# Fitting a minibinder to a DUF1917 protein

The target is a DUF1917 domain-containing protein from the Parcubacteria group, and the sequence used may represent a single domain.

Target sequence: MDNDYWTHAQRKKGKYPEHTSHGGKWLVFVGSHNLSRIWNKIKIAVEKGKLGSLAKTSRAEHQSSSNGVICVYTYDWKDRQDVQRIREELRKLGIIRKISYKTDEDTERGIYRANSSEKISKYYE

The binder is a helical miniprotein of 90 residues.

Starting sequence: GMEELREELQRLVAEAQELNARVIAAAGVLPEDRLDAGRLEGFELAIDFVEDEEVLAQIGREFLAFLAEFRKRQEPRLRRAERRLRAARQ

Computed backbone of the complex, before any changes:
Amino acid sequence: MDNDYWTHAQRKKGKYPEHTSHGGKWLVFVGSHNLSRIWNKIKIAVEKGKLGSLAKTSRAEHQSSSNGVICVYTYDWKDRQDVQRIREELRKLGIIRKISYKTDEDTERGIYRANSSEKISKYYE
Amino acid sequence: GMEELREELQRLVAEAQELNARVIAAAGVLPEDRLDAGRLEGFELAIDFVEDEEVLAQIGREFLAFLAEFRKRQEPRLRRAERRLRAARQ
Repeated sequence: MDNDYWTHAQRKKGKYPEHTSHGGKWLVFVGSHNLSRIWNKIKIAVEKGKLGSLAKTSRAEHQSSSNGVICVYTYDWKDRQDVQRIREELRKLGIIRKISYKTDEDTERGIYRANSSEKISKYYE
Repeated sequence: GMEELREELQRLVAEAQELNARVIAAAGVLPEDRLDAGRLEGFELAIDFVEDEEVLAQIGREFLAFLAEFRKRQEPRLRRAERRLRAARQ
């Protein structure tokens, strides 16, 4: 049995810049009933080169009964045009509600959500 | 309230992540430890960003059940590893 919690989608078409120390991800929360359907749309978009080079979600056998998360990576948050382009591609897939963007730096530091005043996410769009 | 629940769950996730890291440092990494790390990341993200109180409560119940089993597996492993390290210093 594979012990990896995450399944990944990887870009198969075109070039995308290499991930830097300033990488990050858009966080797409989906109710468990819709997770497979939304994940498939995101997976296809990654593979066709419409997003970045990588996305991940929990494997089906590890998913909670209520919710799942899909992480859609971007290579460098300083490239705001790319971060925003990818956000807009996600809107085209039907992800219209505001979603959070979290940097790798925040994840690496183990930053806790203190409350909204410290802004655990870099963007909420 | 909801934010008090979120803060308590966040604290517990951080403690579990620390335990996992301590076990790996003391006893070495196993494939199950990577699975646990991934699952803890999943809980962390959900607890940090879910907005619906009922959904947070459900996620919290799922996490607390996992946490109980996680501690049952990993706390004895950590204690054994720490005893071994102390003995090796002699």

The target's site combines strand residues (including W6, L27, F29, K56 and K102), loops (N3 to Y5, S64 to N67, I120 and S121) and helical residues (H62, Y112 and R113). All structures and outcomes here are computed predictions, and none comes from an experiment. Each step edits the best design so far, called the parent sequence, and is compared with it. Edits always refer to the binder.

## 1. M2R

Carrying M2R, the complex is predicted to be about as stable as with the parent sequence. Neither side chain holds a steady target contact from this position in helix 1, which may explain the indifference. Binder E62 gains a hydrogen bond to the backbone of target S66, but the edit is not retained.

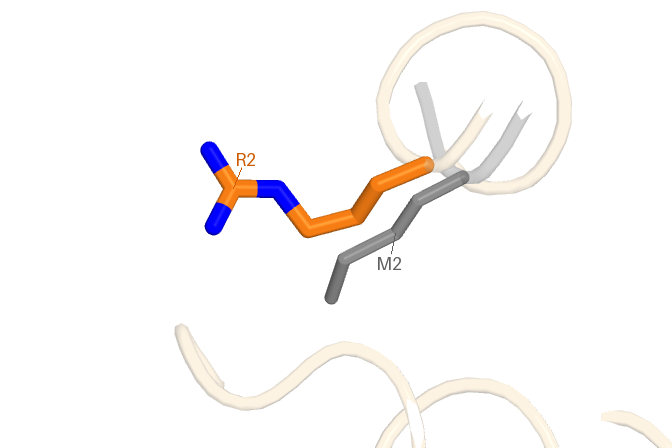
M2R, with the old side chain in gray and the new in orange; target residues, blue in these close-ups, are too distant to appear. Throughout, dashed lines are the polar contacts of just the one model drawn; the text counts only contacts that most of the models share.

## 2. Q10Y+P31W

The Q10Y+P31W variant's predicted affinity sinks below that of the parent sequence. In helix 1, tyrosine keeps the glutamine's contact with target R113 and adds G110. In helix 2, tryptophan rests against target N3 as proline did. These contacts do not explain the decline, and neither edit can be blamed alone.

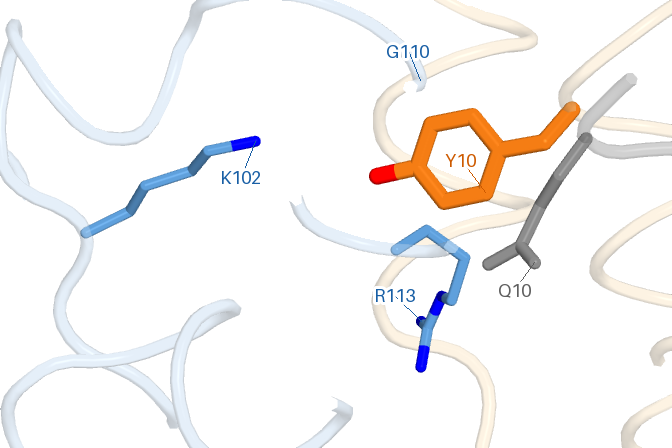
Q10Y beside target K102, G110 and R113.

## 3. G38W+E51V

Per the model, G38W+E51V severely impairs recognition of the target, leaving no reliable bound arrangement. G38 in helix 2 originally grazes target Y5 and W6, while loop residue E51 grazes target Y124. Tryptophan may not fit where glycine sat, although the lost charge at position 51 could also contribute.

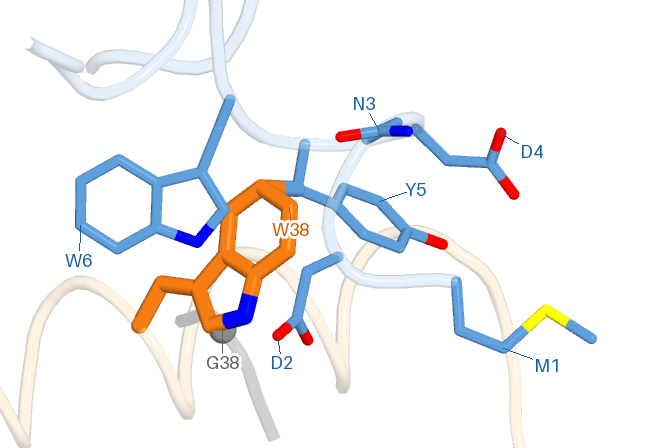
G38W beside target residues M1 through W6.

## 4. L45M

Against the target, the L45M form is predicted to perform worse than the parent sequence. Leucine in helix 2 lies against target L27 and K102. Methionine reaches W6 and C71 instead, while binder E51 picks up target Y124. The branched leucine seems to fit this strand surface better than a flexible chain of similar hydrophobicity.

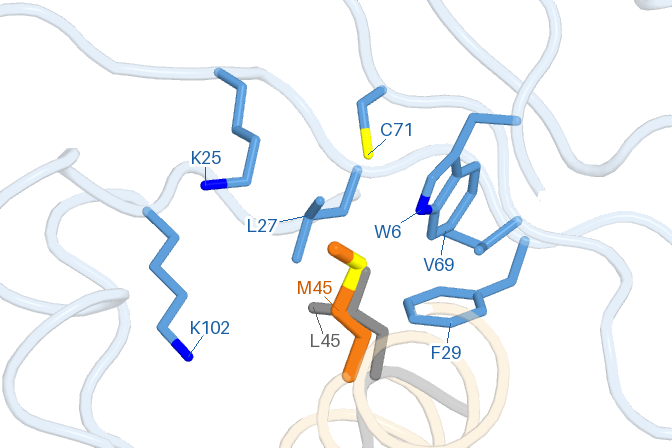
L45M among target W6, L27, C71 and K102.

## 5. R39L

R39L registers as a predicted regression from the parent sequence. Arginine in helix 2 both leans on target Y5 and donates a hydrogen bond to the backbone of target H62. Leucine preserves the Y5 contact but has no side-chain donor, so the missing bond is the likely cost.

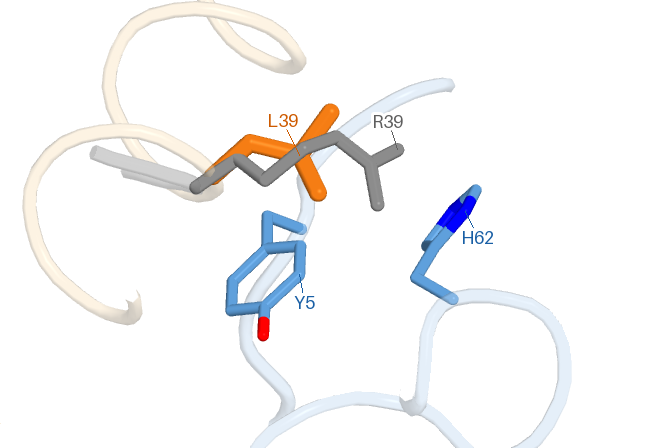
R39L beside target Y5 and H62.

## 6. L45K

Carrying L45K, the modelled complex appears far less stable than with the parent sequence. The leucine's contacts with target L27 and K102 give way to a binder that cannot be placed with confidence. Lysine probably suffers twice, removing a hydrophobic group and bringing positive charge near target K25 and K102.

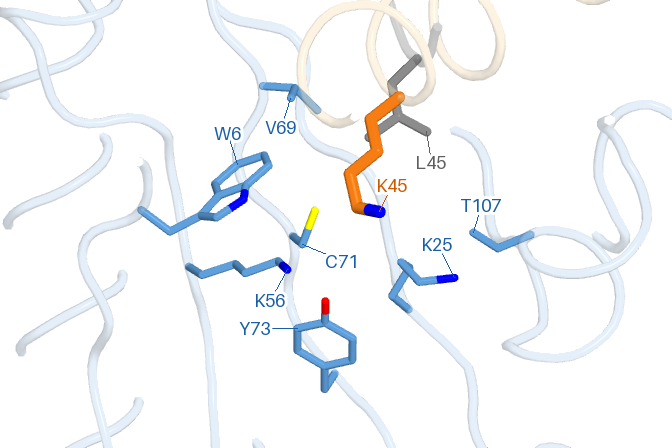
L45K with target W6, K25, K56, V69 and C71.

## 7. E62H

The E62H variant's computed affinity falls far below that of the parent sequence. Glutamate in helix 3 hydrogen-bonds to target S65, which histidine only brushes. Binder R39 also loses its bond to the backbone of target H62. A flexible carboxylate, a good acceptor for hydroxyl groups, apparently suits this serine-rich loop better than an imidazole ring.

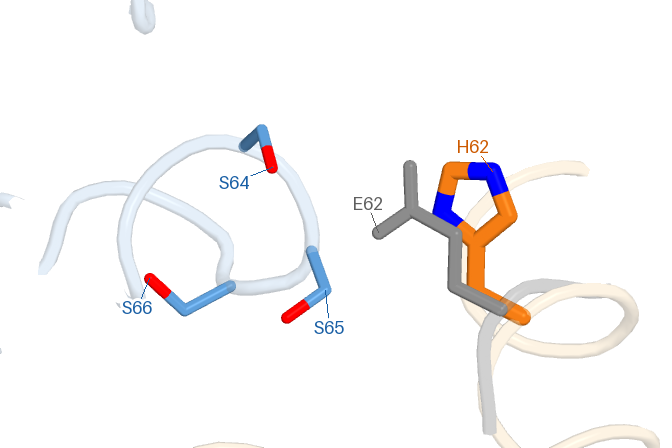
E62H facing target S64, S65 and S66.

## 8. Q10W+P31S

Per the model, Q10W+P31S greatly weakens recognition of the target. Tryptophan extends position 10's contact from target R113 to Y112, and serine replaces proline's packing against target N3 with a hydrogen bond. Nothing here accounts for so large a loss. Both paired substitutions at these positions fare poorly, but neither isolates a cause.

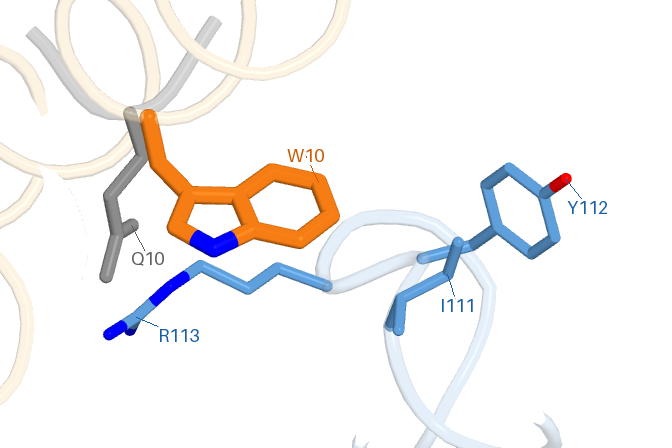
Q10W beside target I111, Y112 and R113.

## 9. L45D

Against the target, the L45D form is expected to do worse than the parent sequence. Aspartate still touches target L27 and forms salt bridges with K25 and K102, and binder E41 also pairs with K25. However, binder F49 loses contact with target F29. Negative charge is tolerated better here than positive, plausibly because of those lysines, yet it does not seem to replace leucine's nonpolar fit.

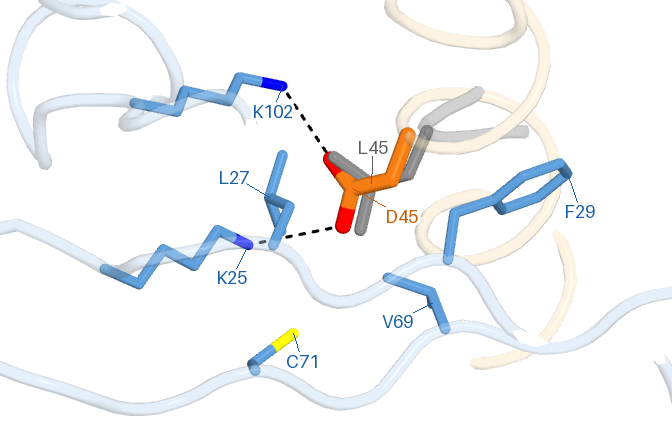
L45D among target K25, L27, F29 and K102.

## 10. F49K

F49K amounts to a large predicted regression from the parent sequence. At the end of helix 2, phenylalanine nestles among target L27, F29, S100, K102, I120 and S121. With lysine, no dependable binding geometry emerges. A slender, charged chain is probably a poor substitute for a ring in this partly hydrophobic pocket.

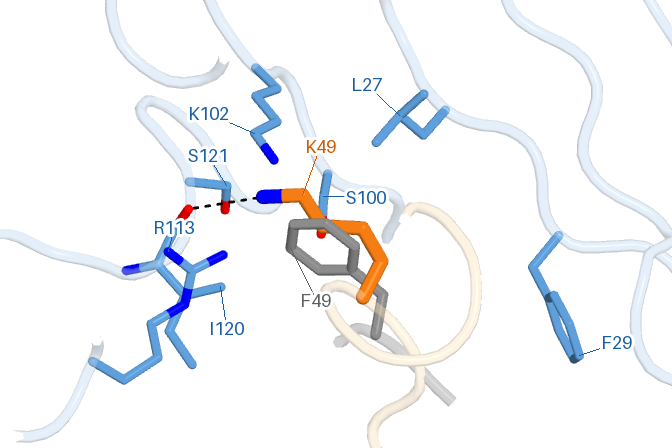
F49K among target L27, F29, S100, K102, I120 and S121.

## 11. R6Y+E32N

Carrying R6Y+E32N, the predicted complex appears as stable as with the parent sequence. Binder R6 in helix 1 sits near the like charge of target R113, and tyrosine turns that encounter into a packing contact. Position 32 in helix 2 makes no lasting target contact in either form. The apparent relief of repulsion brings no net benefit in this pair, which is not kept.

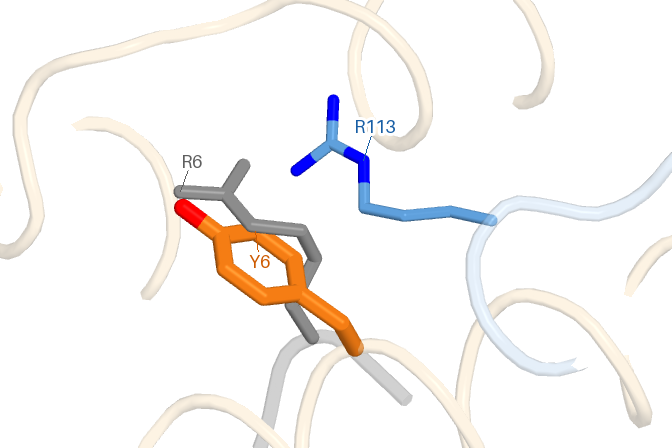
R6Y beside target R113.

## 12. F49R

The F49R variant's predicted affinity drops far below that of the parent sequence. Arginine touches target F29 and hydrogen-bonds to S100, but gives up the ring's contacts with L27, K102, I120 and S121. A new contact between binder I59 and target S66 does not compensate. As with lysine, the likely problems are lost packing and positive charge near target K102.

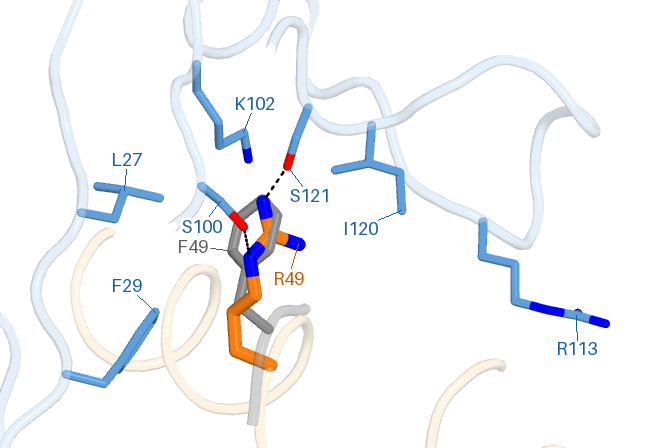
F49R among target L27, F29, S100, K102, I120 and S121.

## 13. G42A

Per the model, G42A enhances recognition of the target. Glycine in helix 2 scarcely reaches target W6, whereas alanine's methyl group meets both Y5 and W6. It probably fills a small gap against the aromatic residues, and alanine also favors a helix more than glycine does. G42A enters the parent sequence.

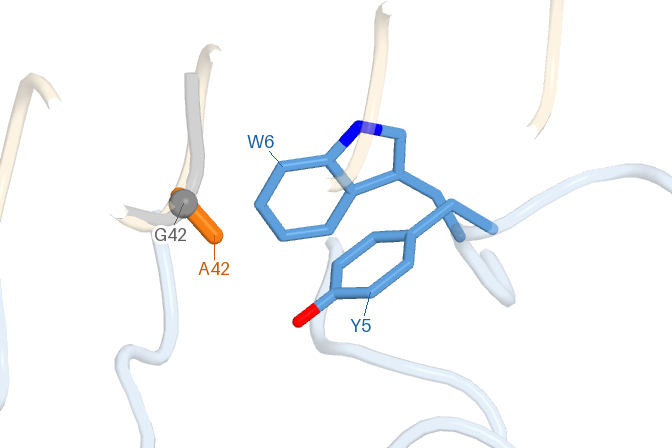
G42A against target Y5 and W6.

## 14. D48L

Against the target, the D48L form is predicted to fare worse than the parent sequence. Aspartate in helix 2 now only skims target Y112 and I120. Leucine lies against I120 and makes a backbone hydrogen bond to target R113. The contacts do not explain the loss, though removing negative charge near target K102 might contribute.

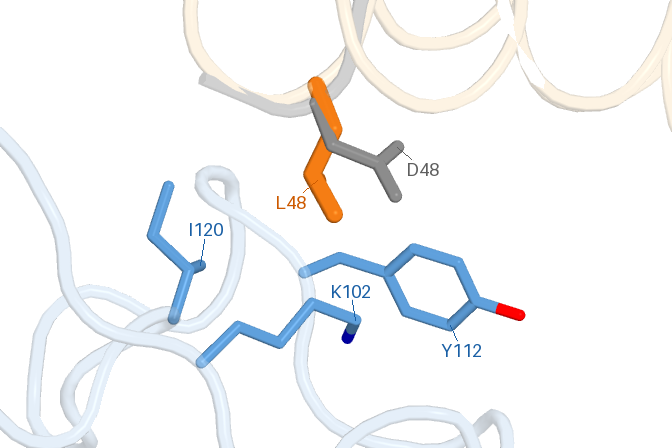
D48L near target K102, Y112 and I120.

## 15. A46K

A46K counts as a predicted improvement on the parent sequence. Alanine in helix 2 hardly reaches target F29, while lysine lies along it and hydrogen-bonds to the backbone of target N67. Elsewhere, binder L35 gains contact with target N3, binder E62 bonds to the backbone of target S66, and binder L45 loses target K102. Lysine seems to suit this border between strand and loop, offering hydrocarbon to the ring and an amino group to the backbone. A46K is carried forward.

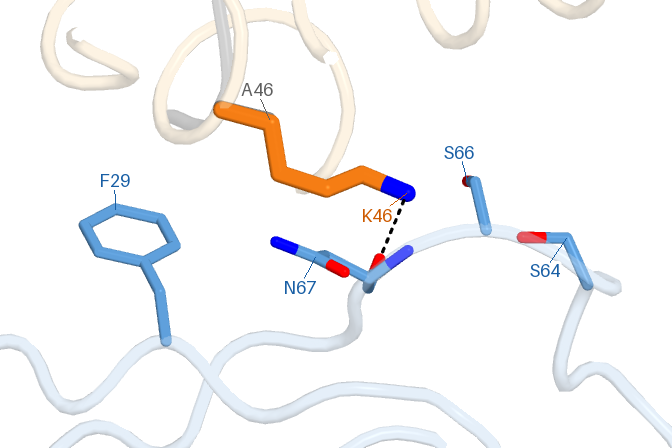
A46K beside target F29, S64, S66 and N67.

## 16. A42I

Carrying A42I, the computed complex appears much less stable than with the parent sequence. Isoleucine keeps alanine's contacts with target Y5 and W6 and adds V69, and binder R34 forms a salt bridge with target D4. However, binder P31 and L35 lose target N3, and binder E41 loses its hydrogen bond to target W6. A gap that takes a methyl group may be too small for a branched chain, which would displace neighboring contacts.

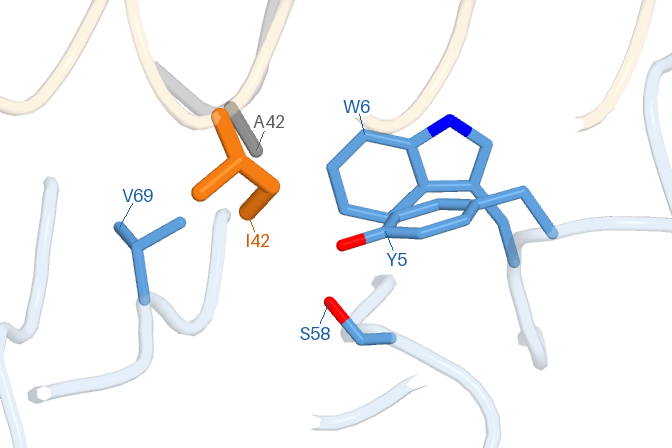
A42I among target Y5, W6, S58 and V69.

## 17. N20H+V50I

The N20H+V50I variant's predicted affinity rises above that of the parent sequence. Position 20 in helix 1 has no steady target contact before or after. In the loop following helix 2, isoleucine reaches target F29, which valine did not engage.

Binder R34 pairs with target D4, binder L45 regains target K102, and binder K46 touches target G68. Meanwhile, binder P31 and L35 release target N3, and binder E62 loses its bond to target S65. Added packing around F29 is a plausible cause of the gain, but the edits are not tested separately. Both join the parent sequence.

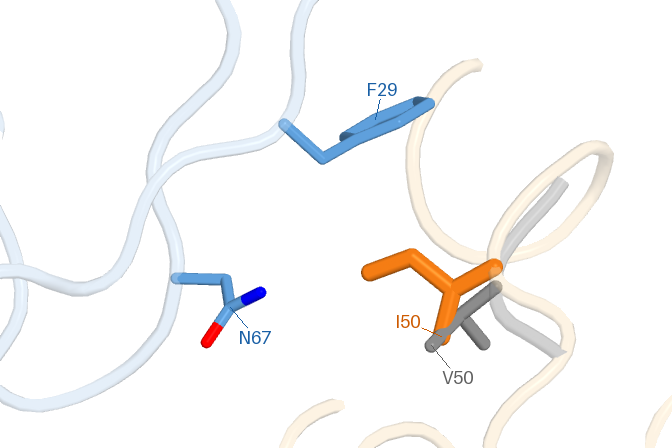
V50I beside target F29 and N67.

## 18. L35V

Per the model, L35V leaves recognition of the target essentially unchanged. Leucine in helix 2 touches target Y5 and H62 and shares a backbone-to-backbone hydrogen bond with N3. Valine keeps H62 and trades the others for target D4. The position appears to accept either aliphatic side chain, and leucine stays.

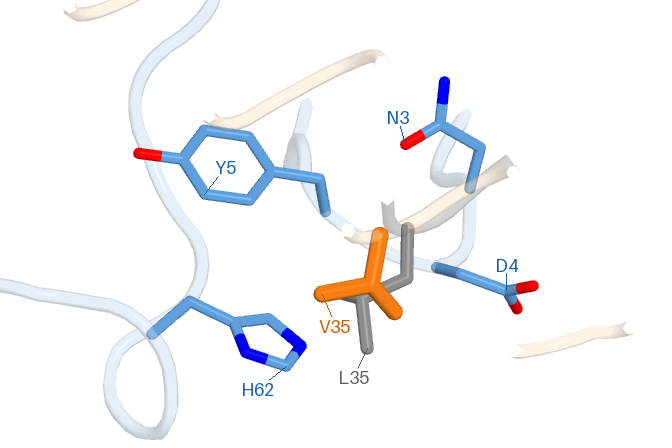
L35V among target N3, D4, Y5 and H62.

## The resulting design

The best design carries N20H+G42A+A46K+V50I. It is predicted to bind far better than the starting sequence, with a confidently modelled interface.

Final sequence: GMEELREELQRLVAEAQELHARVIAAAGVLPEDRLDAGRLEAFELKIDFIEDEEVLAQIGREFLAFLAEFRKRQEPRLRRAERRLRAARQ

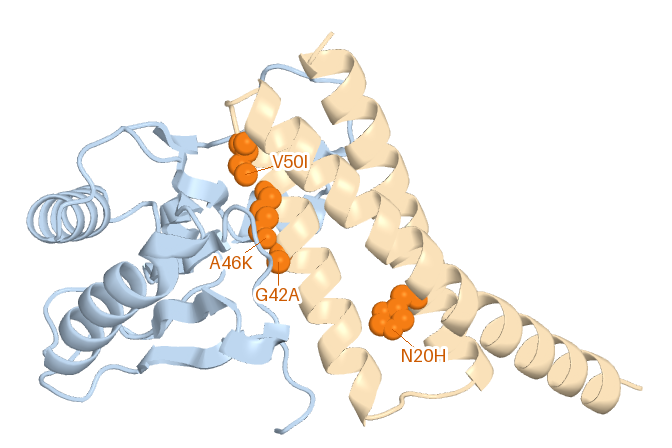
The final complex, with the target in pale blue, the binder in pale orange and side chains that differ from the start as orange spheres.

## What the target asks of a binder

The predictions favor an interface carried mainly by binder helix 2. Its hydrophobic center needs phenylalanine at 49, in the pocket lined by target L27, F29 and I120, and leucine at 45, against target L27 and K102. Position 42 does best with alanine beside target Y5 and W6. Binder K46 and I50 extend the packing around target F29, although the evidence for I50 comes from a paired edit.

Polar contacts surround this center. Arginine is favored at binder position 39, bonding to target H62, and glutamate at binder position 62, bonding to target S64 and S66 in the final model. Binder R34 and E41 form salt bridges with target D4 and K56 respectively, though neither is tested by an edit.

The predictions discourage charge or methionine at 45, positive charge at 49, isoleucine at 42, leucine at 39 or 48, and histidine at 62. Large aromatics at 10 and 38 are suspect only as parts of paired edits. Added contacts alone are an unreliable guide: the favored side chains seem to fill the available space while leaving the central packing in place.